The starting design was a 94-residue helical minibinder that lay with its first and third helices against the glycine cleavage system H protein from an unclassified Lentisphaerota bacterium. All structures and outcomes here were computed, and none has been checked by experiment.

Target sequence: MKYYAETHEWVEIVDGIATVGITEFAAEELGDLTYVEMPAIGAVFEAGAVFGSVESVKAASDIYAPLAGKVCEINDALETNPEVLNEAAEGEGWICRFSDVDQSGLSKLMSREDYLKSIGK

Starting binder sequence: SPPPEELLARAIAAGLLALMTLMLQEMAKSSNKEEVRREYMRKIAEYARENVPNEEIKEQVKRFLTERFRKFAARKGIPEEVAEELLEEVLAKI

Predicted starting complex, target first:
């Protein structure tokens, strides 16, 4: 089950590991993505902290951590193929994974239904 | 959002970084690393010629590429001396 931030990130937790990406809506709003700035493995972020960015020829946007945690994996495919974000933002286009996740922050995130309502869908 | 000129320079730098990343991946798999390096240096030069429109954009492209490649190299554990030599060669093609 995915949880959603107002800033257009999604998070899904499996076995205490949080997978994070941007929403399909965010990827569509940016247009064709050209670059993803990814965090260093081992970096620690608080909920709401900027951990990376996404860029297109139209716009650039910061990516905010939906939950506190420590980066344990990045999606290497995005280094050469950022267009995966346009094709599968909420699947294969995941950006990074966090360990040591503070799950108490889930209460501040939206369900998919509430997120869709928030963007007028 | 950054100004349109900056977004263009960032996009060009991203394309160059992707070519450098592909080069390193192909070199890791190849028994003839120098041939792969030469092939990708030609691709990098062609990409820059086709996409960099003027000196102002070129300077911005070099700055973004330098910053991003150094972060990439650190993340991949590439020794600093090796990374800087490669970066210098690429920058000379732009």
């Amino acid at each position: 089950m995915k949880y959603y931030a107002e800033t257009h990130e999604w998070v899904e937790i499996v076995d205490g590991i949080a997978t994070v990406g941007i929403t399909e809506f965010a990827a569509e709003e940016l247009g064709d993505l050209t670059y993803v700035e990814m965090p260093a493995i081992g970096a620690v972020f608080e909920a709401g902290a900027v951990f990376g960015s996404v860029e297109s020829v139209k716009a650039a946007s910061d990516i905010y951590a939906p939950l506190a945690g420590k980066v344990c994996e990045i999606n290497d495919a995005l280094e050469t193929n950022p267009e995966v974000l346009n094709e599968a933002a909420e699947g294969e286009g995941w950006i990074c994974r966090f360990s040591d996740v503070d799950q108490s922050g889930l209460s501040k995130l939206m369900s998919r239904e509430d997120y869709l309502k928030s963007i007028g869908k | 959002s950054p100004p349109p000129e900056e977004l263009l320079a960032r996009a060009i730098a991203a394309g160059l970084l992707a070519l450098m990343t592909l080069m390193l991946q192909e070199m890791a798999k190849s028994s003839n690393k120098e041939e792969v390096r030469r092939e990708y240096m030609r691709k990098i030069a062609e990409y820059a010629r086709e996409n960099v429109p003027n000196e102002e954009i070129k300077e911005q492209v070099k700055r973004f590429l330098t910053e991003r490649f150094r972060k990439f190299a650190a993340r991949k554990g590439i020794p600093e001396e090796v990374a800087e030599e490669l970066l210098e060669e690429v920058l000379a093609k732009i």

On the binder's helix 1, L7 rested against the target's V57, K58 and A59, and R10 formed a salt bridge with E55. A11 and A14 sat on target T34, with A14 also reaching Y35, while T21 and L22 covered T80. Helix 3 was mostly basic where it met the target: R68 paired with target E55, K71 with E37, R75 with E79, and K76 with D76 and E79. Binder F72 also leaned on E79. Each design below was compared with the incumbent, meaning the best design up to that point.

R75->K was predicted to reduce affinity sharply compared with the starting design. The arginine on helix 3 had lain against target I74 while pairing with E79. Lysine keeps the charge but is shorter and lacks the flat guanidinium group, so it may have been unable to do both jobs. The variant yielded no reliable bound structure in which to check this.

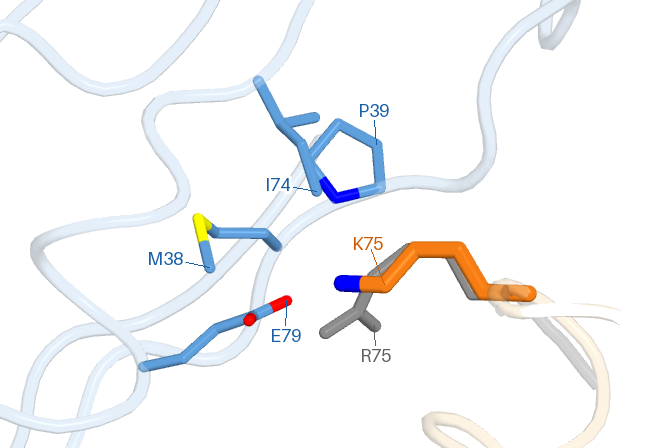
R75->K laid onto the earlier design's pose near target M38, P39, I74 and E79, with the old side chain gray, the new one orange and target residues blue. Dashes in these pictures mark polar contacts in a single prediction; the description keeps to bonds found in a majority of the models.

The binder bearing L7->I fell far below the incumbent in the predictions. Leucine had fitted against the target's V57, K58 and A59, whereas the isoleucine version could not be placed on the target with confidence. The two residues are equally large and similarly greasy, but isoleucine branches right next to the backbone, which suggests that this spot was sensitive to shape.

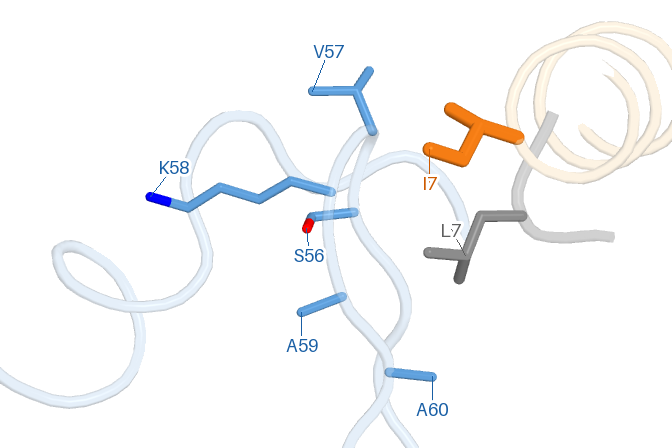
L7->I beside target S56, V57, K58, A59 and A60.

What L17->I + F72->P did to modelled binding was weaken it greatly. Binder L17 had only grazed target Y35, F72 had rested on E79, and no dependable pose remained after the changes. Proline inside helix 3 is the natural suspect, since it removes a backbone hydrogen bond along with the aromatic ring, but neither change was tried alone.

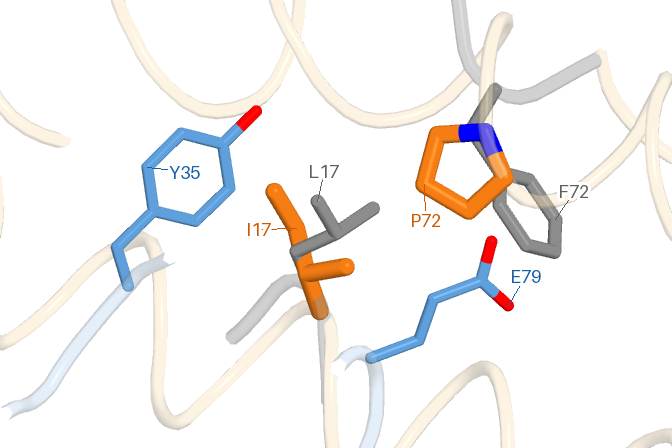
L17->I + F72->P with target Y35 and E79.

With S1->F + L7->I, binding was expected to drop far below the incumbent's. Binder S1, at the N-terminus, had been in faint contact with target A59 and A60, next to the patch that L7 covered. Again the complex was too uncertain to read. L7->I had done comparable damage by itself, so all one can say of the phenylalanine is that it offered no rescue.

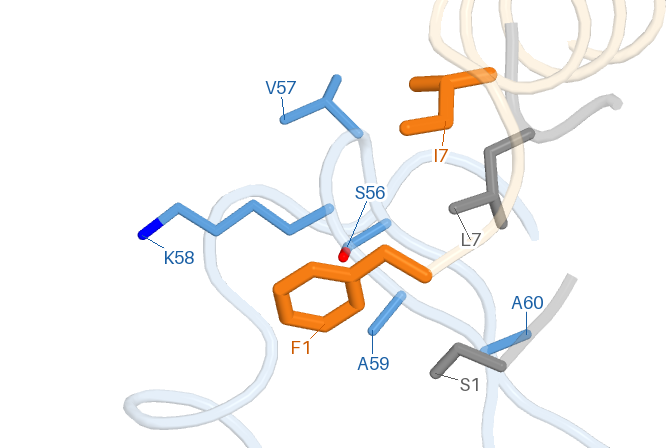
S1->F + L7->I next to the target stretch from S56 to A60.

R10->K was predicted to lower affinity. The helix 1 arginine had made a salt bridge with target E55, and the lysine hardly reached that residue. A positive charge in the right neighborhood apparently was not enough without arginine's length and broad hydrogen-bonding tip.

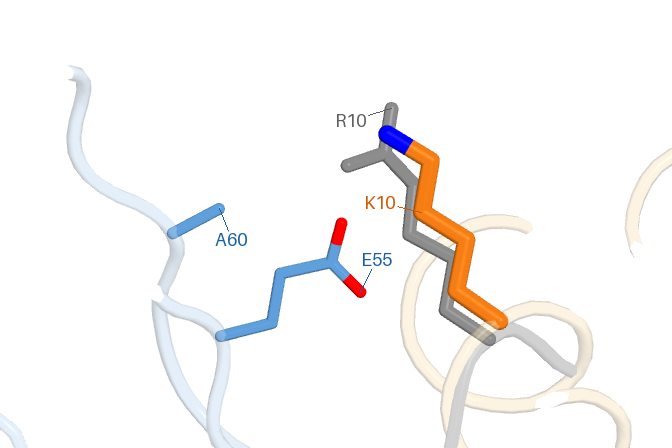
R10->K with target E55 and A60.

The binder carrying A11->R + A14->T underperformed the incumbent by a wide computed margin. These alanines sat a turn apart on helix 1, against target T34 and, for A14, Y35 as well. The variant had no convincing docked position. Larger side chains probably crowded a place where the helix ran close to the target's strand, though the blame cannot be divided between them.

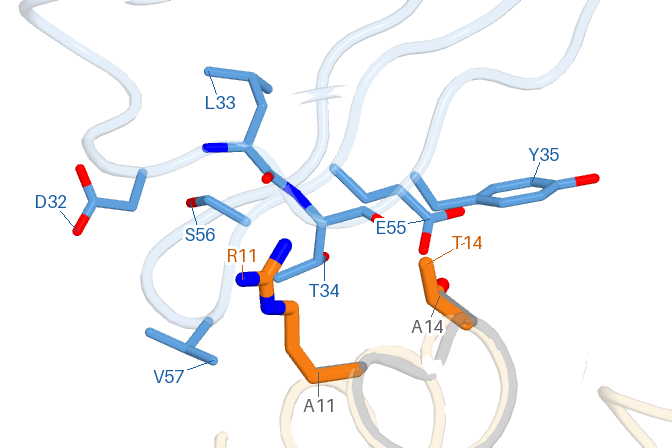
A11->R + A14->T laid onto the earlier design's pose, near target D32 to Y35 and E55 to V57.

The effect of S1->L was to reduce predicted binding. Serine had brushed target A59 and A60, while leucine made no lasting contact at all. A hydrophobic side chain on a mobile terminus has little to offer unless it finds somewhere to bury itself, and this one seems not to have done so.

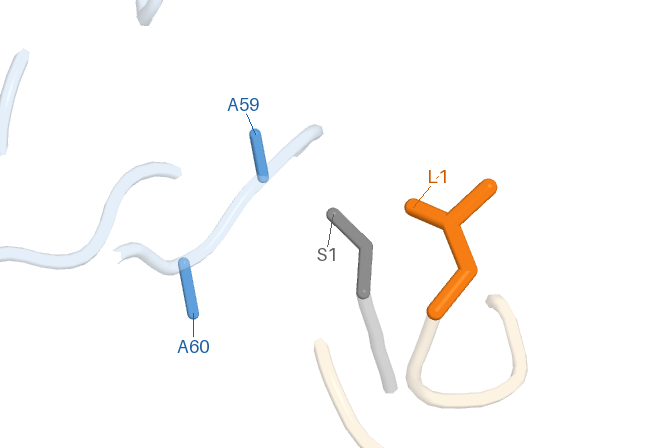
S1->L near target A59 and A60.

Once R10->F was introduced, binding was expected to decrease steeply. Phenylalanine could not replace the arginine's salt bridge to target E55, and no trustworthy pose emerged. A rigid, nonpolar ring beside a carboxylate was plausibly an even poorer match than lysine had been.

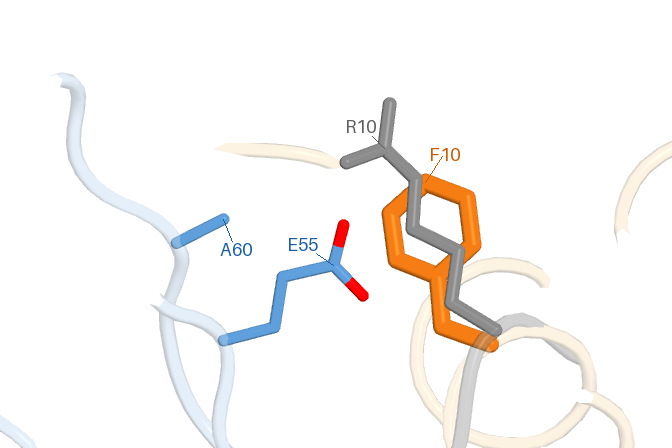
R10->F beside target E55 and A60.

M27->K + E88->R was predicted to enhance affinity, and this design became the incumbent. Neither binder position, on helix 1 and helix 4 respectively, held a steady contact with the target before or after. Elsewhere, binder S1 gained a hydrogen bond to the backbone of target A60, and A14 lost its packing on T34. The contacts do not really explain the gain. Both changes made the binder more positive, which could suit this acidic target, but their separate contributions are unknown.

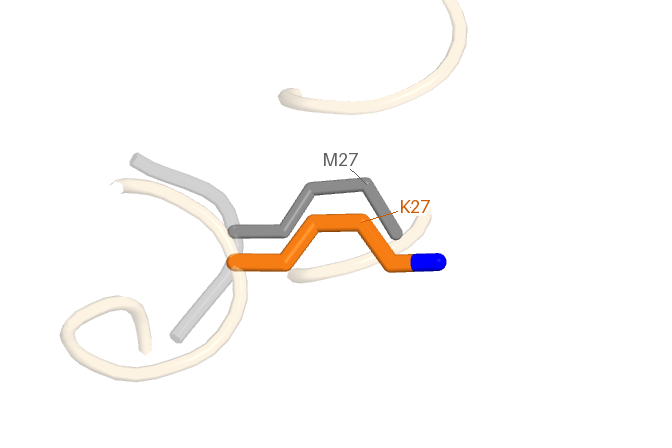
M27->K, with no target residue close enough to be drawn.

The binder with R10->K + L22->E did much worse than the new incumbent in the modelling. Lysine again fell short of a salt bridge to target E55, while the glutamate still lay on T80 as leucine had. Binder A14 regained T34, but S1 and P2 came away from the target's A59 and A60. R10->K had already been costly alone, and an acid near target E79 may have added to the penalty, although L22->E was not tested separately.

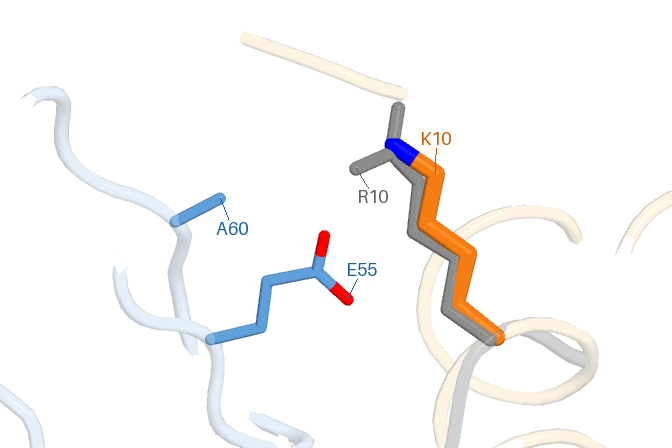
The R10->K change of this design, with target E55 and A60.

What A18->K did to predicted binding was improve it, so it joined M27->K + E88->R in the incumbent. The alanine on helix 1 had scarcely touched target E79 and T80. Lysine was long enough to lie against T80 and hydrogen bond to its backbone, and it brought a positive charge to an acidic region. That apparently outweighed the loss of binder A11's contact with target T34.

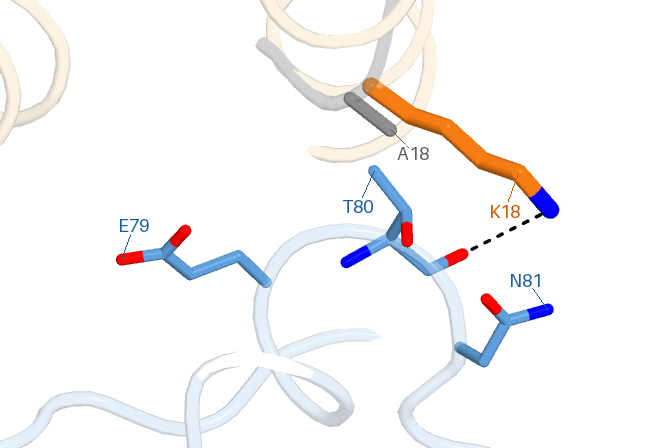
A18->K near target E79, T80 and N81.

With L22->A, binding was expected to decline. Leucine had covered target T80, and alanine no longer reached it. Binder K18 also left T80 and paired with target E83 instead, A14 lost Y35, and K71 picked up a hydrogen bond to the backbone of target M38. The new polar contacts did not make up the difference, which suggests that L22 both supplied packing and helped keep K18 in place.

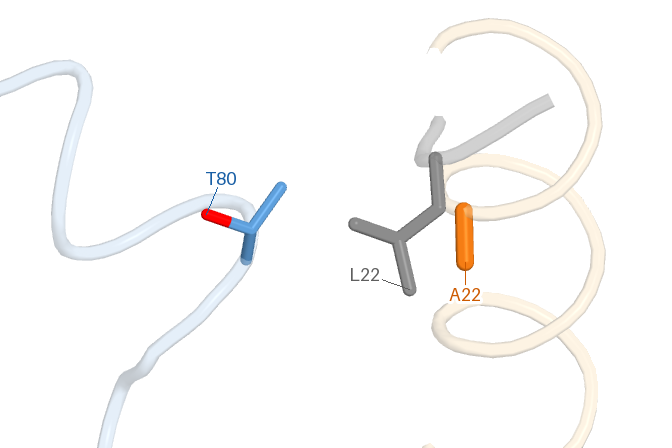
L22->A beside target T80.

A14->V was predicted to weaken affinity greatly. Valine still sat on target Y35, as alanine had, but binder P2 lost target A60 and L7 lost A59, while R75 gained contact with M38. The likely reading is that the extra bulk nudged helix 1 and loosened its N-terminal end. This also fits the earlier result for the design containing threonine, another beta-branched residue, at this position.

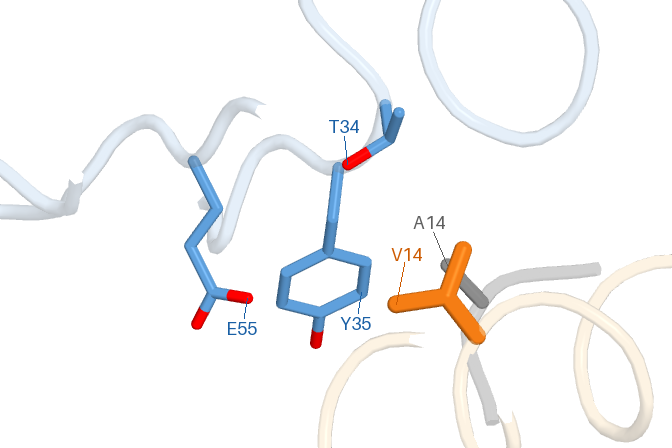
A14->V with target T34, Y35 and E55.

The binder bearing R68->H underperformed the incumbent in the predictions. The helix 3 arginine had lain against target Y35 and paired with E55, and histidine kept only the Y35 contact. Losing the salt bridge may have contributed, but so may the swap of a long, flexible chain for a short, stiff, polar ring.

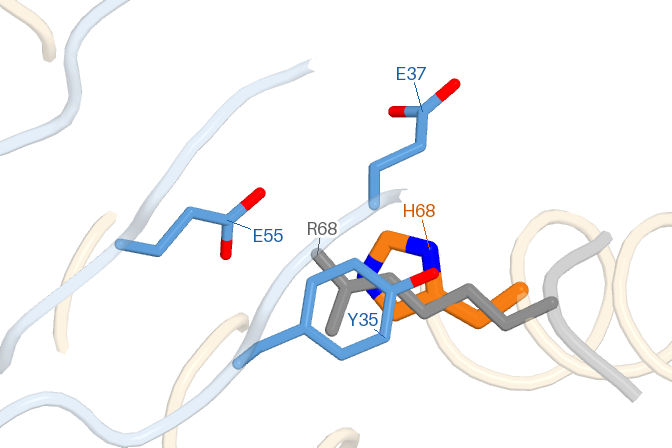
R68->H among target Y35, E37 and E55.

The effect of R10->L + K76->Y on modelled binding was to reduce it. Binder L10 kept the packing against target E55 that arginine had shown in the incumbent, but could not form its salt bridge. On helix 3, tyrosine replaced lysine's ionic links to target D76 and E79 with hydrogen bonds and leaned on E79. Binder R75 also gained packing on target M38 and a hydrogen bond to the backbone of P39. These additions apparently did not repay the lost charge pairing, though the tyrosine's own effect was not isolated.

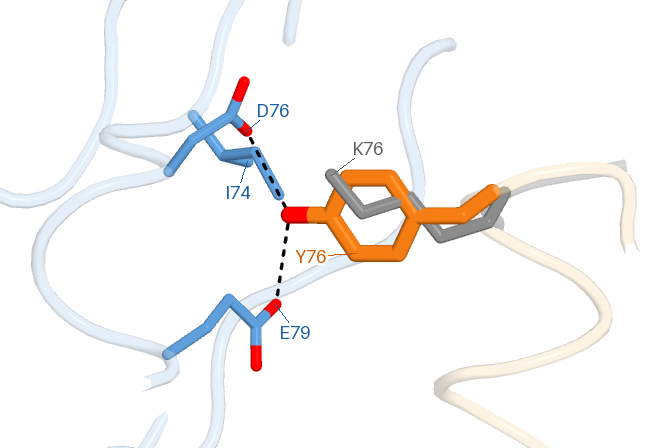
The K76->Y change of this design, with target I74, D76 and E79.

When R10->K was tried alone on this incumbent, binding was again expected to decrease. Arginine had both rested on target E55 and paired with it, whereas lysine made only glancing contact. The improvements elsewhere had evidently not made this arginine dispensable.

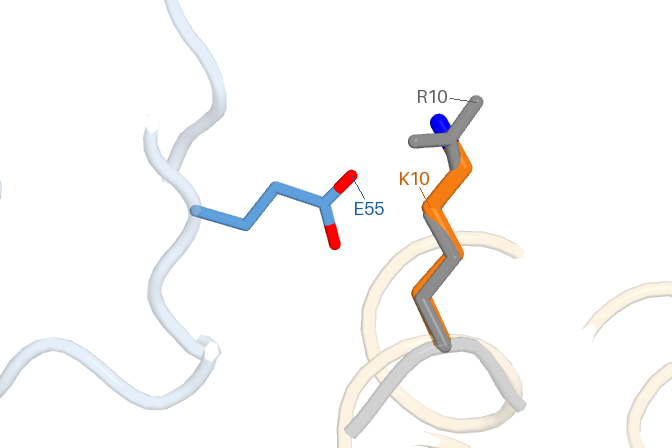
R10->K beside target E55.

P2->D + R10->K was predicted to reduce affinity. The proline in the binder's N-terminal loop had sat against target A60, which aspartate only skimmed, and lysine once more lost the grip on E55. The drop was of the same order as for R10->K alone, so it says little about the aspartate.

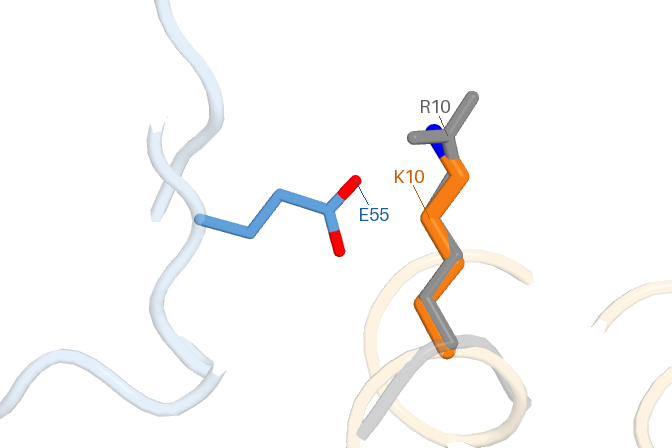
The R10->K change of this design, with target E55.

The binder bearing T21->I outperformed the incumbent in the predictions and took its place. Threonine on helix 1 had touched target T80, and isoleucine extended that packing to E79. Both residues are beta-branched, so the change kept a similar shape while trading a hydroxyl for more hydrocarbon. That probably gave better cover to the nonpolar parts of these target side chains.

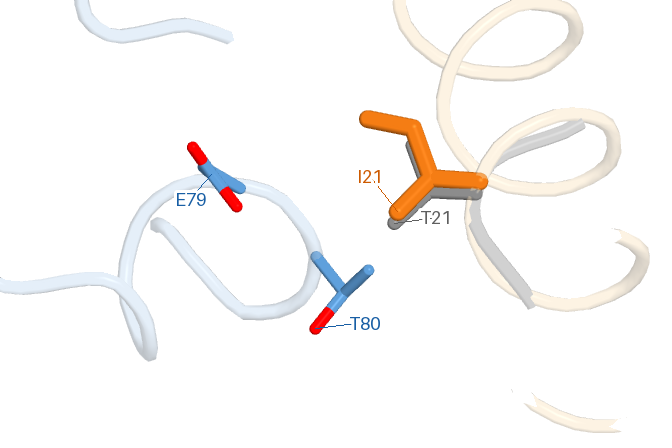
T21->I against target E79 and T80.

What R68->M did to predicted binding was essentially nothing, and the incumbent kept its arginine. Methionine held on to target Y35 but gave up the salt bridge to E55, while binder L17 came to rest on Y35 as well. Histidine had lost the same salt bridge in an earlier background and fared worse, so that loss alone seems an incomplete explanation. A long, flexible, nonpolar chain, perhaps helped by L17, may have packed well enough to compensate.

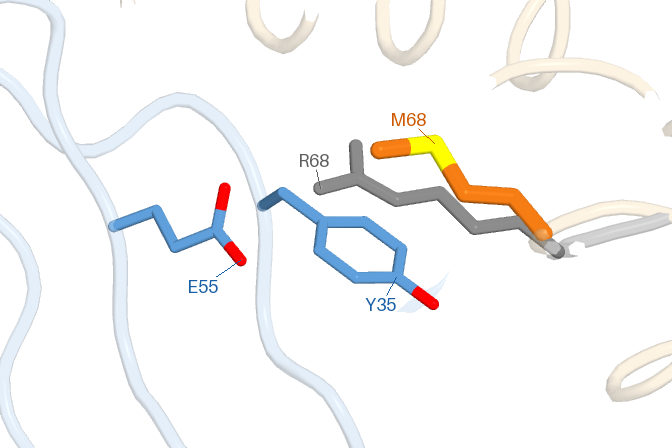
R68->M with target Y35 and E55.

The best design overall carried A18->K + T21->I + M27->K + E88->R. It was predicted to bind far better than the starting design, with a confidently modelled interface.

Its sequence: SPPPEELLARAIAAGLLKLMILMLQEKAKSSNKEEVRREYMRKIAEYARENVPNEEIKEQVKRFLTERFRKFAARKGIPEEVAEELLREVLAKI

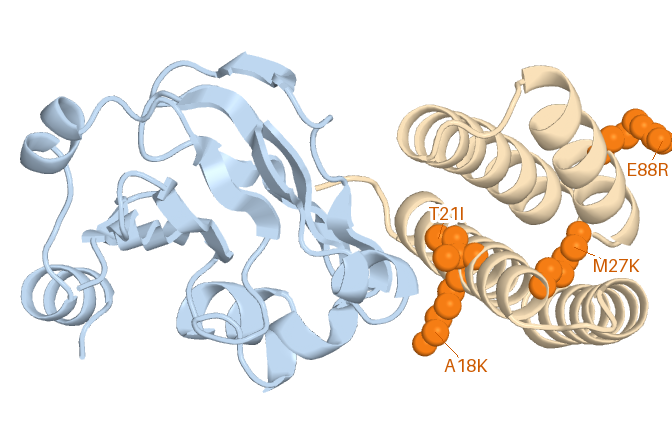
The whole final complex, with the target pale blue, the binder pale orange and the side chains that differ from the start shown as orange spheres.

Taken together, the predictions favored a binder that meets this target's acidic residues with long basic side chains and fits closely over the patches between them. Arginine was preferred at binder position 10 for target E55, and at 75 for I74 and E79, with lysine an inadequate substitute at either. Binder K71 and K76 paired with target E37, D76 and E79 in the best design, and F72 rested on E79, but none was tested alone. At binder position 68, a long chain on target Y35 seemed more important than charge. Added positive charge away from the interface also appeared helpful, on the evidence of one combined change.

Along helix 1, the predictions favored leucine at 7 against target V57 to A59 and a small alanine at 14 against T34 and Y35. Around target E79 and T80 there was room for more, with lysine at binder position 18, isoleucine at 21 and leucine at 22. They argued against beta-branching at 7 or 14, shrinking 22, histidine at 68 and a greasy residue at the N-terminus. More tentatively, since the evidence came from combined changes, they also discouraged bulk at 11, an acid at 22 and proline within helix 3.